The starting design is a 124-residue nanobody that sits against a largely helical surface of its target, a bacterial AlpA family phage regulatory protein. All structures and binding effects described here come from computation, not laboratory measurement.

Target sequence: MSTTSIIPTPEQRLKILHVYGEKGDRLVREKERKYITTISRSTAWKLEKAGKFPRRKSLGAKSCGWLLSDLLYWINKK

Starting nanobody: EVQVVESGGGLVQPGGSLRLSCAASGFNNSFDRRFVAWYRQAPGNQHERVAIIFPAGGELYRDSVKGRFTISRDNAKNTGYLQMNSLKSEDTAVYYCATLKTNKHIPQVLDMYWGQGTQVTVSS

Structure prediction before any mutation:
């Protein structure tokens, strides 16, 4: 069930990054996330709460964002 | 059947501007569901992704071109564009347009269609 969700496998992450010319994954912050996905902060929050958008990652007090591979996977699903 | 053709390349001085076009055909009105990407290749180098515009209008840029290049699309004309401003000698390359459907969860390289490229040369 979760394998068909918004969470790609490690192999899928590598494939999608390669297709879009990315050499590796990275954390994407809010400004760039909006640029990539075009949805507003409030819409992204509502979709995340509904399980329909990738969850935010927190890597410290000021490090918060989304994995690029999660965002790209979400865009391809749509 | 499906084809993309790049145009708009040329010789320009540093600081100059060019606008590249990517004309697509053979998609049977599916262009609006495909992403459009620009890649470039200088002699002796591998292809590098310059910019992508997704069907919903989202954009992704290589860091070295952010703020100087703008990708766009006109779905009514089945055409993508790359506006290149503040050009530098490092931007000299053959520029290729690529397009791919986004109705798959994981797109495949085999689903990409590429043009023959258009030469951009930035020199004084």

Numbering is sequential along each chain, not by an antibody scheme. Target Tyr20 lies at the centre, surrounded by binder Phe35, Arg49, Ile52, Phe54 and Pro107. CDR2 runs beside target Tyr35 and Ile36, while CDR3 covers the helices bearing Ile16 and Asn76. From the framework, Arg49 and Lys66 form salt bridges with target Glu22 and Glu32, respectively. Each variant is compared with the parent sequence, meaning the best design so far.

## Variant 1: position 54

Phe54→Met replaces a CDR2 ring resting against target Tyr20, Leu72 and Ile75. Predicted affinity is about unchanged, and the parent sequence stays. Methionine reaches the same residues plus Ile36, suggesting that this hydrophobic patch does not require an aromatic partner.

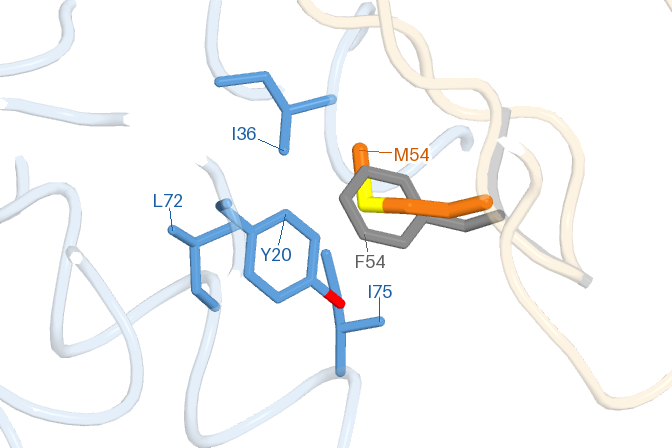
Phe54→Met beside target Tyr20, Ile36, Leu72 and Ile75, with the old side chain gray, the new one orange and target residues blue. In every panel, a dashed line is a polar contact in that particular model; the text follows the consensus of the predictions, so the two can differ.

## Variant 2: positions 54, 58 and 108

Phe54→Met/Gly58→Phe/Gln108→Trp repeats that replacement, also changing a glycine grazing target Tyr35, Ile36 and Thr38 and a CDR3 glutamine with no steady partner. The combination renders the nanobody a far weaker predicted binder. No reliable pose emerges. Since Met54 alone is tolerated, suspicion falls on the added rings.

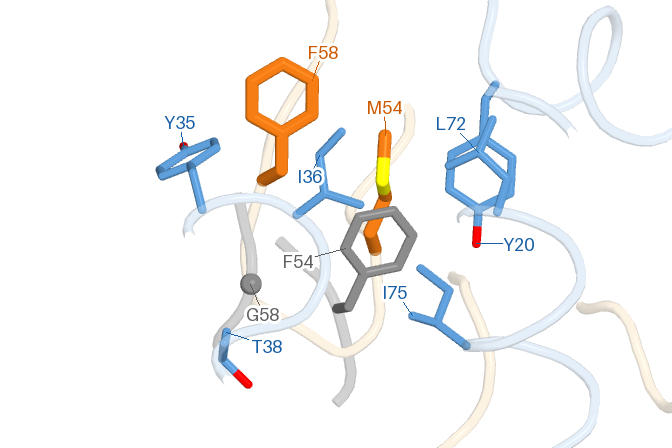
Phe54→Met/Gly58→Phe near target Tyr20, Tyr35, Ile36 and Thr38.

## Variant 3: positions 35, 58 and 59

Phe35→Leu/Gly58→Gln/Glu59→Val alters the CDR1 contact with target Tyr20, the same glycine, and a glutamate that leans on target Tyr35 and hydrogen-bonds to it backbone to backbone. Relative to the parent sequence, the modelled interaction is far weaker. The nanobody again has no dependable placement; perhaps position 58 has little room for a side chain.

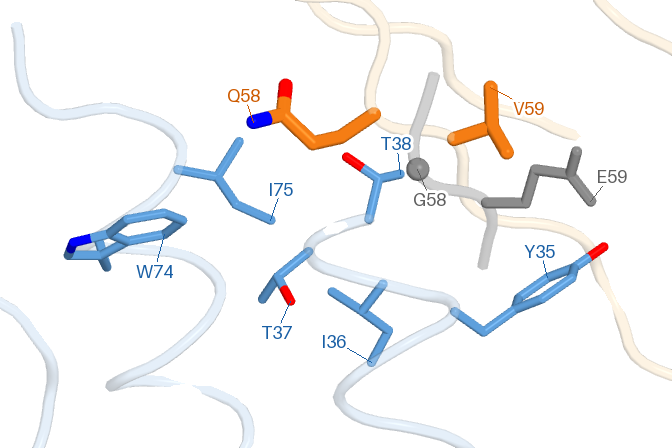
Gly58→Gln/Glu59→Val near target Tyr35, Ile36, Thr37 and Thr38.

## Variant 4: positions 54, 59 and 107

Phe54→Met/Glu59→Thr/Pro107→Phe changes the CDR2 residues facing target Tyr20 and Tyr35, plus a CDR3 proline touching target Ile16, Val19, Tyr20 and Asn76. For this variant, binding is expected to improve greatly, and it becomes the parent sequence.

Phe107 spans target Gln12, Lys15, Ile16, Tyr73 and Asn76, while binder Ile106 gives up Gln12 and Tyr73. Thr59 keeps the backbone bond, and Met54 touches target Tyr20 and Ile75. Threonine's preference for an extended backbone may help, but no replacement can be credited alone.

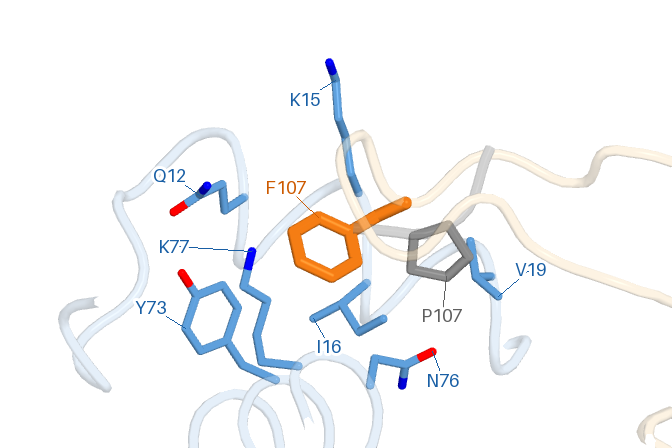
Pro107→Phe among target Gln12, Lys15, Ile16, Tyr73 and Asn76.

## Variant 5: position 103

Asn103→Asp puts a negative charge on a CDR3 residue with no persistent target contact. Computed affinity is reduced. Aspartate finds no partner either, so the contacts do not explain the loss.

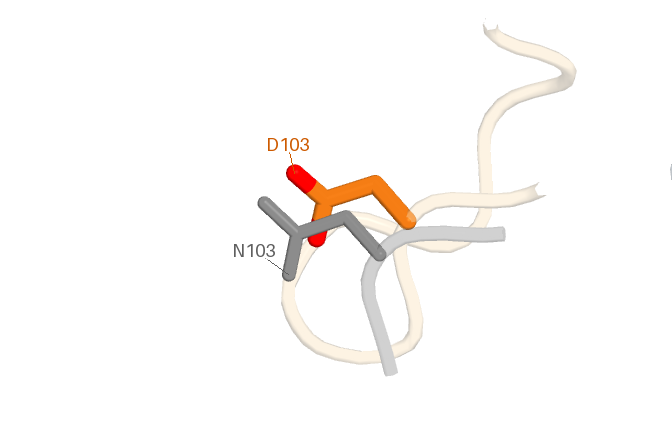
Asn103→Asp, with no target residue near enough to draw.

## Variant 6: positions 35, 59 and 103

Phe35→Asn/Thr59→Glu/Asn103→Asp combines that aspartate with changes to the ring against target Tyr20 and the threonine bonded to target Tyr35. This leaves predicted binding about as potent as before. Asn35 only brushes Tyr20, and Glu59 preserves the backbone bond. The earlier cost of Asp103 is not evident in this setting.

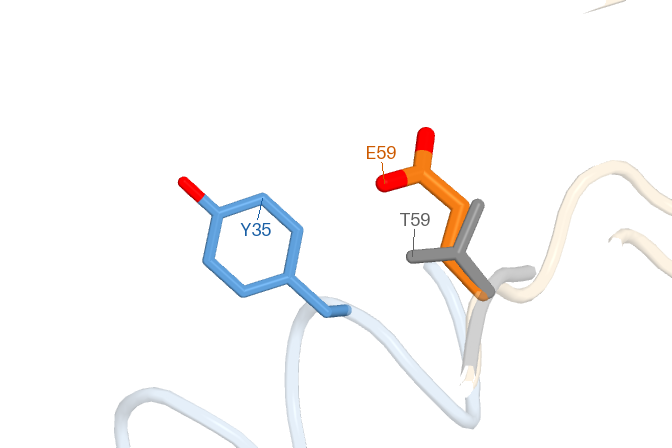
Thr59→Glu beside target Tyr35.

## Variant 7: positions 35 and 59

Phe35→Asn/Thr59→Glu makes the same changes opposite target Tyr20 and Tyr35 while keeping binder Asn103. Relative to the parent sequence, the modelled interaction is neither clearly stronger nor weaker, so the pair is not adopted. Contacts at both positions match the previous variant, suggesting that the CDR1 ring is dispensable.

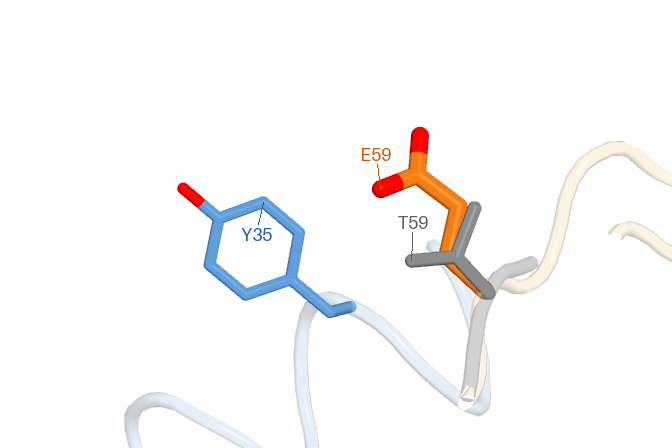
Thr59→Glu next to target Tyr35.

## Variant 8: positions 35 and 107

Phe35→Asn/Phe107→Pro removes the ring on target Tyr20 and the ring spanning target Gln12, Lys15, Ile16, Tyr73 and Asn76. For this variant, binding is predicted to improve, and both replacements are carried forward.

Asn35 skims Tyr20, and Pro107 retains Gln12, Lys15 and Ile16. Binder Thr102 and the Asn103 backbone gain hydrogen bonds to target Asn76, while Leu60 trades target Tyr20 and Glu22 for Leu72. Proline may shape CDR3 to allow these bonds, although it is not tested alone. The advantage over the start evidently does not require Phe107.

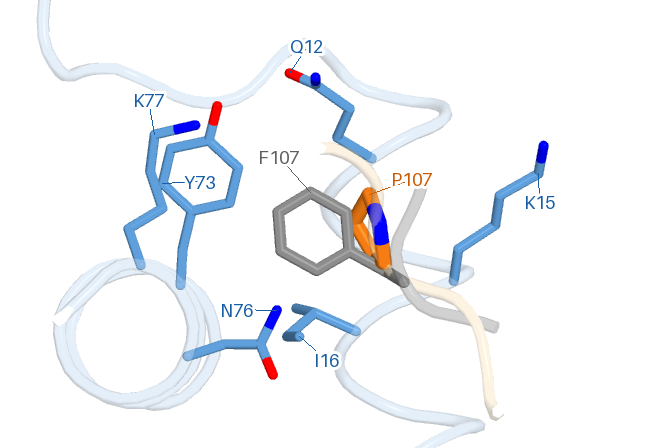
Phe107→Pro near target Gln12, Lys15, Ile16, Tyr73 and Asn76.

## Variant 9: positions 58, 60 and 107

Gly58→Lys/Leu60→Val/Pro107→Glu changes the CDR2 glycine, the leucine against target Ile36 and Leu72, and the proline against target Gln12, Lys15 and Ile16. The set renders the nanobody far less potent in predicted binding. Its position on the target becomes uncertain. Crowding at 58, shorter reach at 60 and a charge beside hydrophobic Ile16 are all plausible causes.

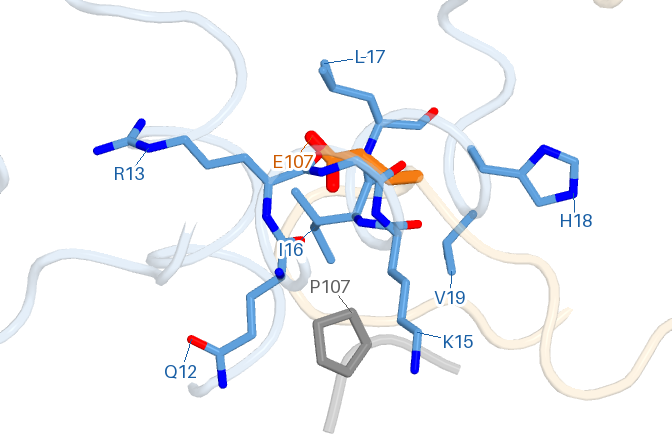
Pro107→Glu, laid onto the earlier design's pose, near target Gln12, Lys15, Ile16 and Val19.

## Variant 10: positions 35, 59 and 103

Asn35→Leu/Thr59→Ile/Asn103→His replaces a residue skimming target Tyr20 and those whose backbones bond to target Tyr35 and Asn76. Against the parent sequence, the computed interaction is weaker. Leu35 and Ile59 now lie against their tyrosines, but His103 loses its bond to Asn76, which pairs with the backbones of binder Lys104 and His105. Leu60 also leaves target Leu72. These rearrangements may outweigh the added hydrophobic contact.

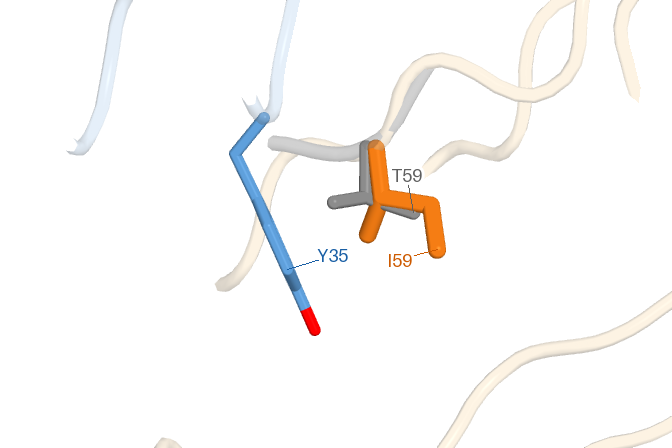
Thr59→Ile beside target Tyr35.

## Variant 11: positions 60, 100 and 104

Leu60→Tyr/Leu100→Ile/Lys104→Asp alters the leucine on target Ile36 and Leu72, another just reaching target Val19, and a lysine hydrogen-bonded to the backbone of target Lys78. For this variant, binding is expected to deteriorate sharply. No trustworthy pose remains. Tyrosine may be too large for its site, or aspartate may be repelled by the target's terminal carboxylate.

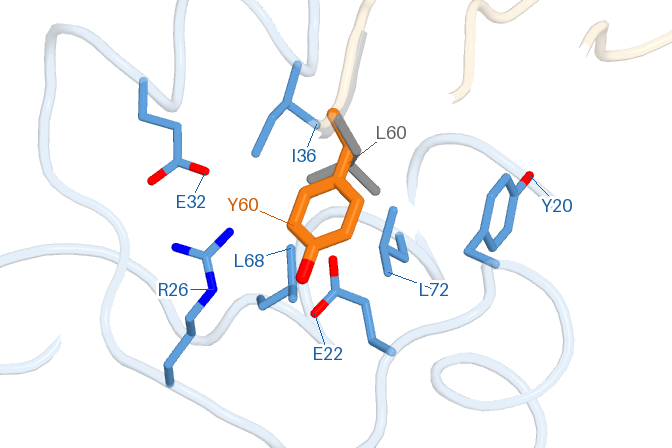
Leu60→Tyr, laid onto the earlier design's pose, among target Tyr20, Ile36, Leu68 and Leu72.

## Variant 12: position 104

Lys104→His changes only the lysine that lies along target Lys78 and bonds to its backbone. Predicted affinity falls. Histidine loses that bond and merely grazes target Asn76 and Lys77, while binder Thr102 leaves target Val19. A long, positive side chain probably suits the end of the target chain better.

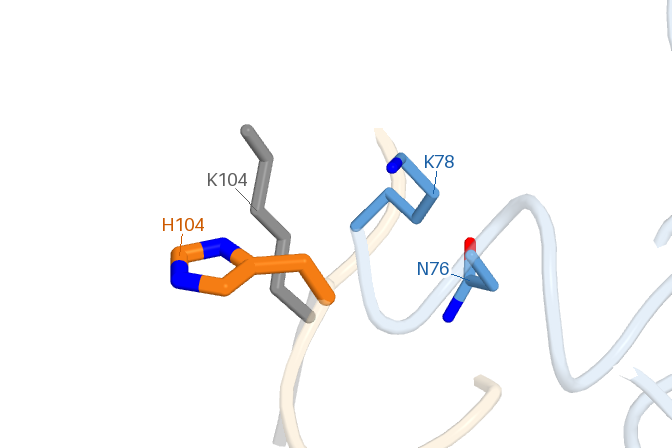
Lys104→His near target Asn76 and Lys78.

## Variant 13: position 59

Thr59→Val swaps a hydroxyl for a methyl on the residue paired with target Tyr35. It makes the nanobody neither more nor less potent in modelled binding, and threonine stays. Valine keeps the backbone bond and adds contact with Tyr35, which apparently contributes little.

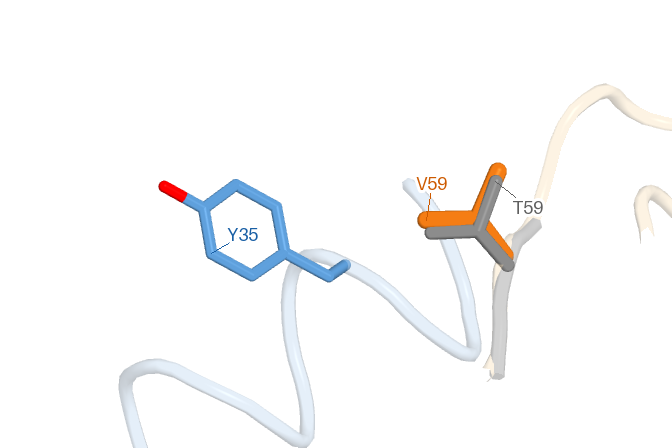
Thr59→Val beside target Tyr35.

## Variant 14: position 100

Leu100→Phe enlarges a CDR3 residue in glancing contact with target Val19. Relative to the parent sequence, the predicted interaction is stronger, and Phe100 is carried forward. The ring also scarcely reaches Val19, so direct contact does not explain the gain. It might instead brace the loop.

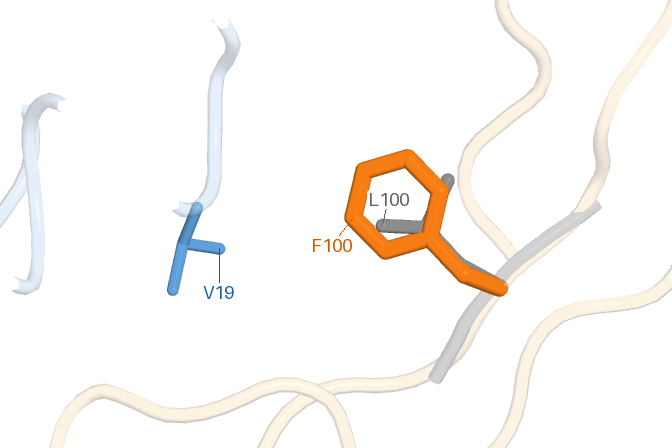
Leu100→Phe near target Val19.

## Variant 15: positions 35 and 103

Asn35→Asp/Asn103→Asp places negative charges at the edge of target Tyr20 and on the residue whose backbone bonds to target Asn76. For this variant, binding is predicted to deteriorate. Both contacts survive, leaving the cause unclear, though charged groups may pay more to shed water near the interface.

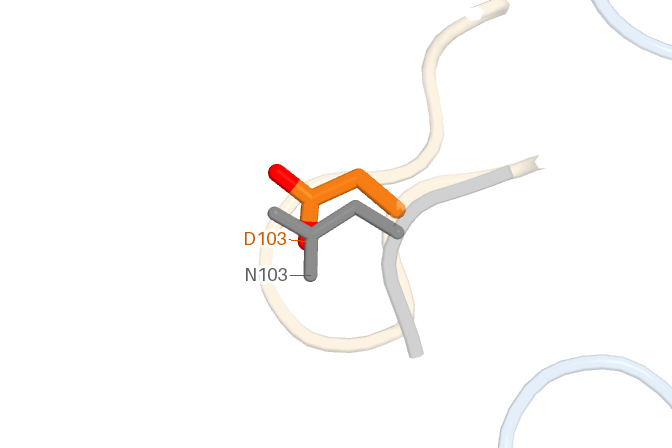
Asn103→Asp, with no target residue close enough to show.

## Variant 16: positions 52 and 107

Ile52→Ala/Pro107→Trp shortens a CDR2 side chain on target Tyr20 and replaces the proline now touching target Lys15, Ile16 and Tyr73. Computed affinity is greatly reduced. Ala52 hardly reaches Tyr20, although binder Asn35 gains a hydrogen bond to it. Trp107 adds target Gln12 and Asn76, but binder Asn103 loses its bond to Asn76. Either a gap beside Tyr20 or a displaced CDR3 could be responsible.

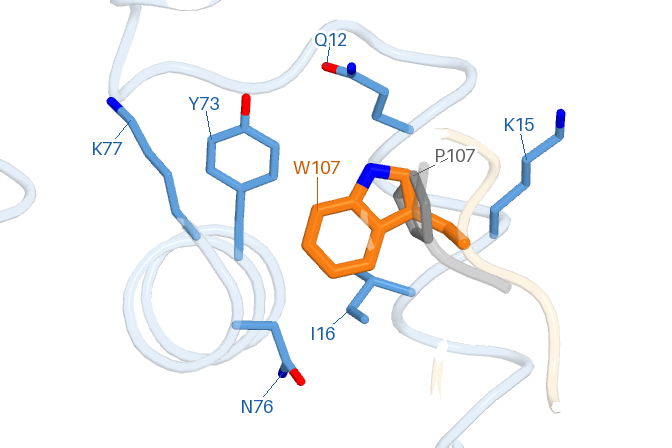
Pro107→Trp among target Gln12, Lys15, Ile16, Tyr73 and Asn76.

## Variant 17: position 35

Asn35→Thr changes the CDR1 residue at the fringe of target Tyr20. It renders the nanobody a weaker predicted binder. Threonine touches Tyr20 just as lightly, so the contacts offer no explanation.

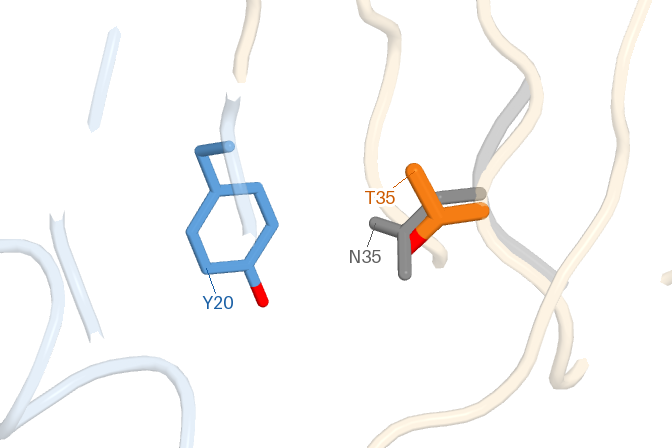
Asn35→Thr beside target Tyr20.

## The resulting design

The best design overall is variant 14, which carries Phe35→Asn/Phe54→Met/Glu59→Thr/Leu100→Phe relative to the start. It is predicted to bind far better than the starting nanobody, with a confidently modelled interface.

Final sequence: EVQVVESGGGLVQPGGSLRLSCAASGFNNSFDRRNVAWYRQAPGNQHERVAIIMPAGGTLYRDSVKGRFTISRDNAKNTGYLQMNSLKSEDTAVYYCATFKTNKHIPQVLDMYWGQGTQVTVSS

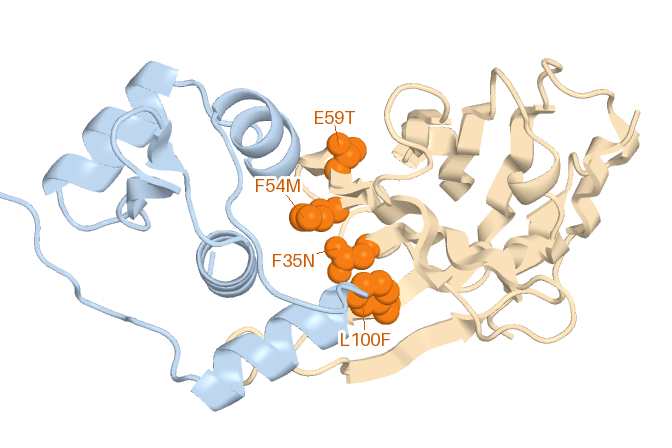
The final complex, with the target pale blue, the binder pale orange and side chains that differ from the start as orange spheres.

## What this target wants

The predictions favor aliphatic side chains at binder positions 52, 54 and 60, where isoleucine, methionine and leucine together cover target Tyr20, Ile36, Leu72 and Ile75. Framework Arg49 and Lys66 supply positive partners for target Glu22 and Glu32. Position 59 meets target Tyr35 mainly through its backbone, with threonine and valine about equal. At binder position 35, asparagine is preferred to threonine.

In CDR3, the predictions favor a compact Pro107 against target Lys15, Ile16 and Tyr73, hydrogen bonds from Thr102 and the Asn103 backbone to target Asn76, and Lys104 reaching the target's last residue. Phenylalanine outperforms leucine at 100 despite little direct contact.

They argue against replacing Lys104 and, less consistently, against aspartate at 103. Changing Gly58 or Leu60, shortening Ile52, or putting glutamate or tryptophan at 107 also looks risky, although each appears only alongside other replacements. Extra hydrophobic contact does not reliably improve predicted binding, so bulk is best avoided where it would disturb the CDR3 hydrogen bonds.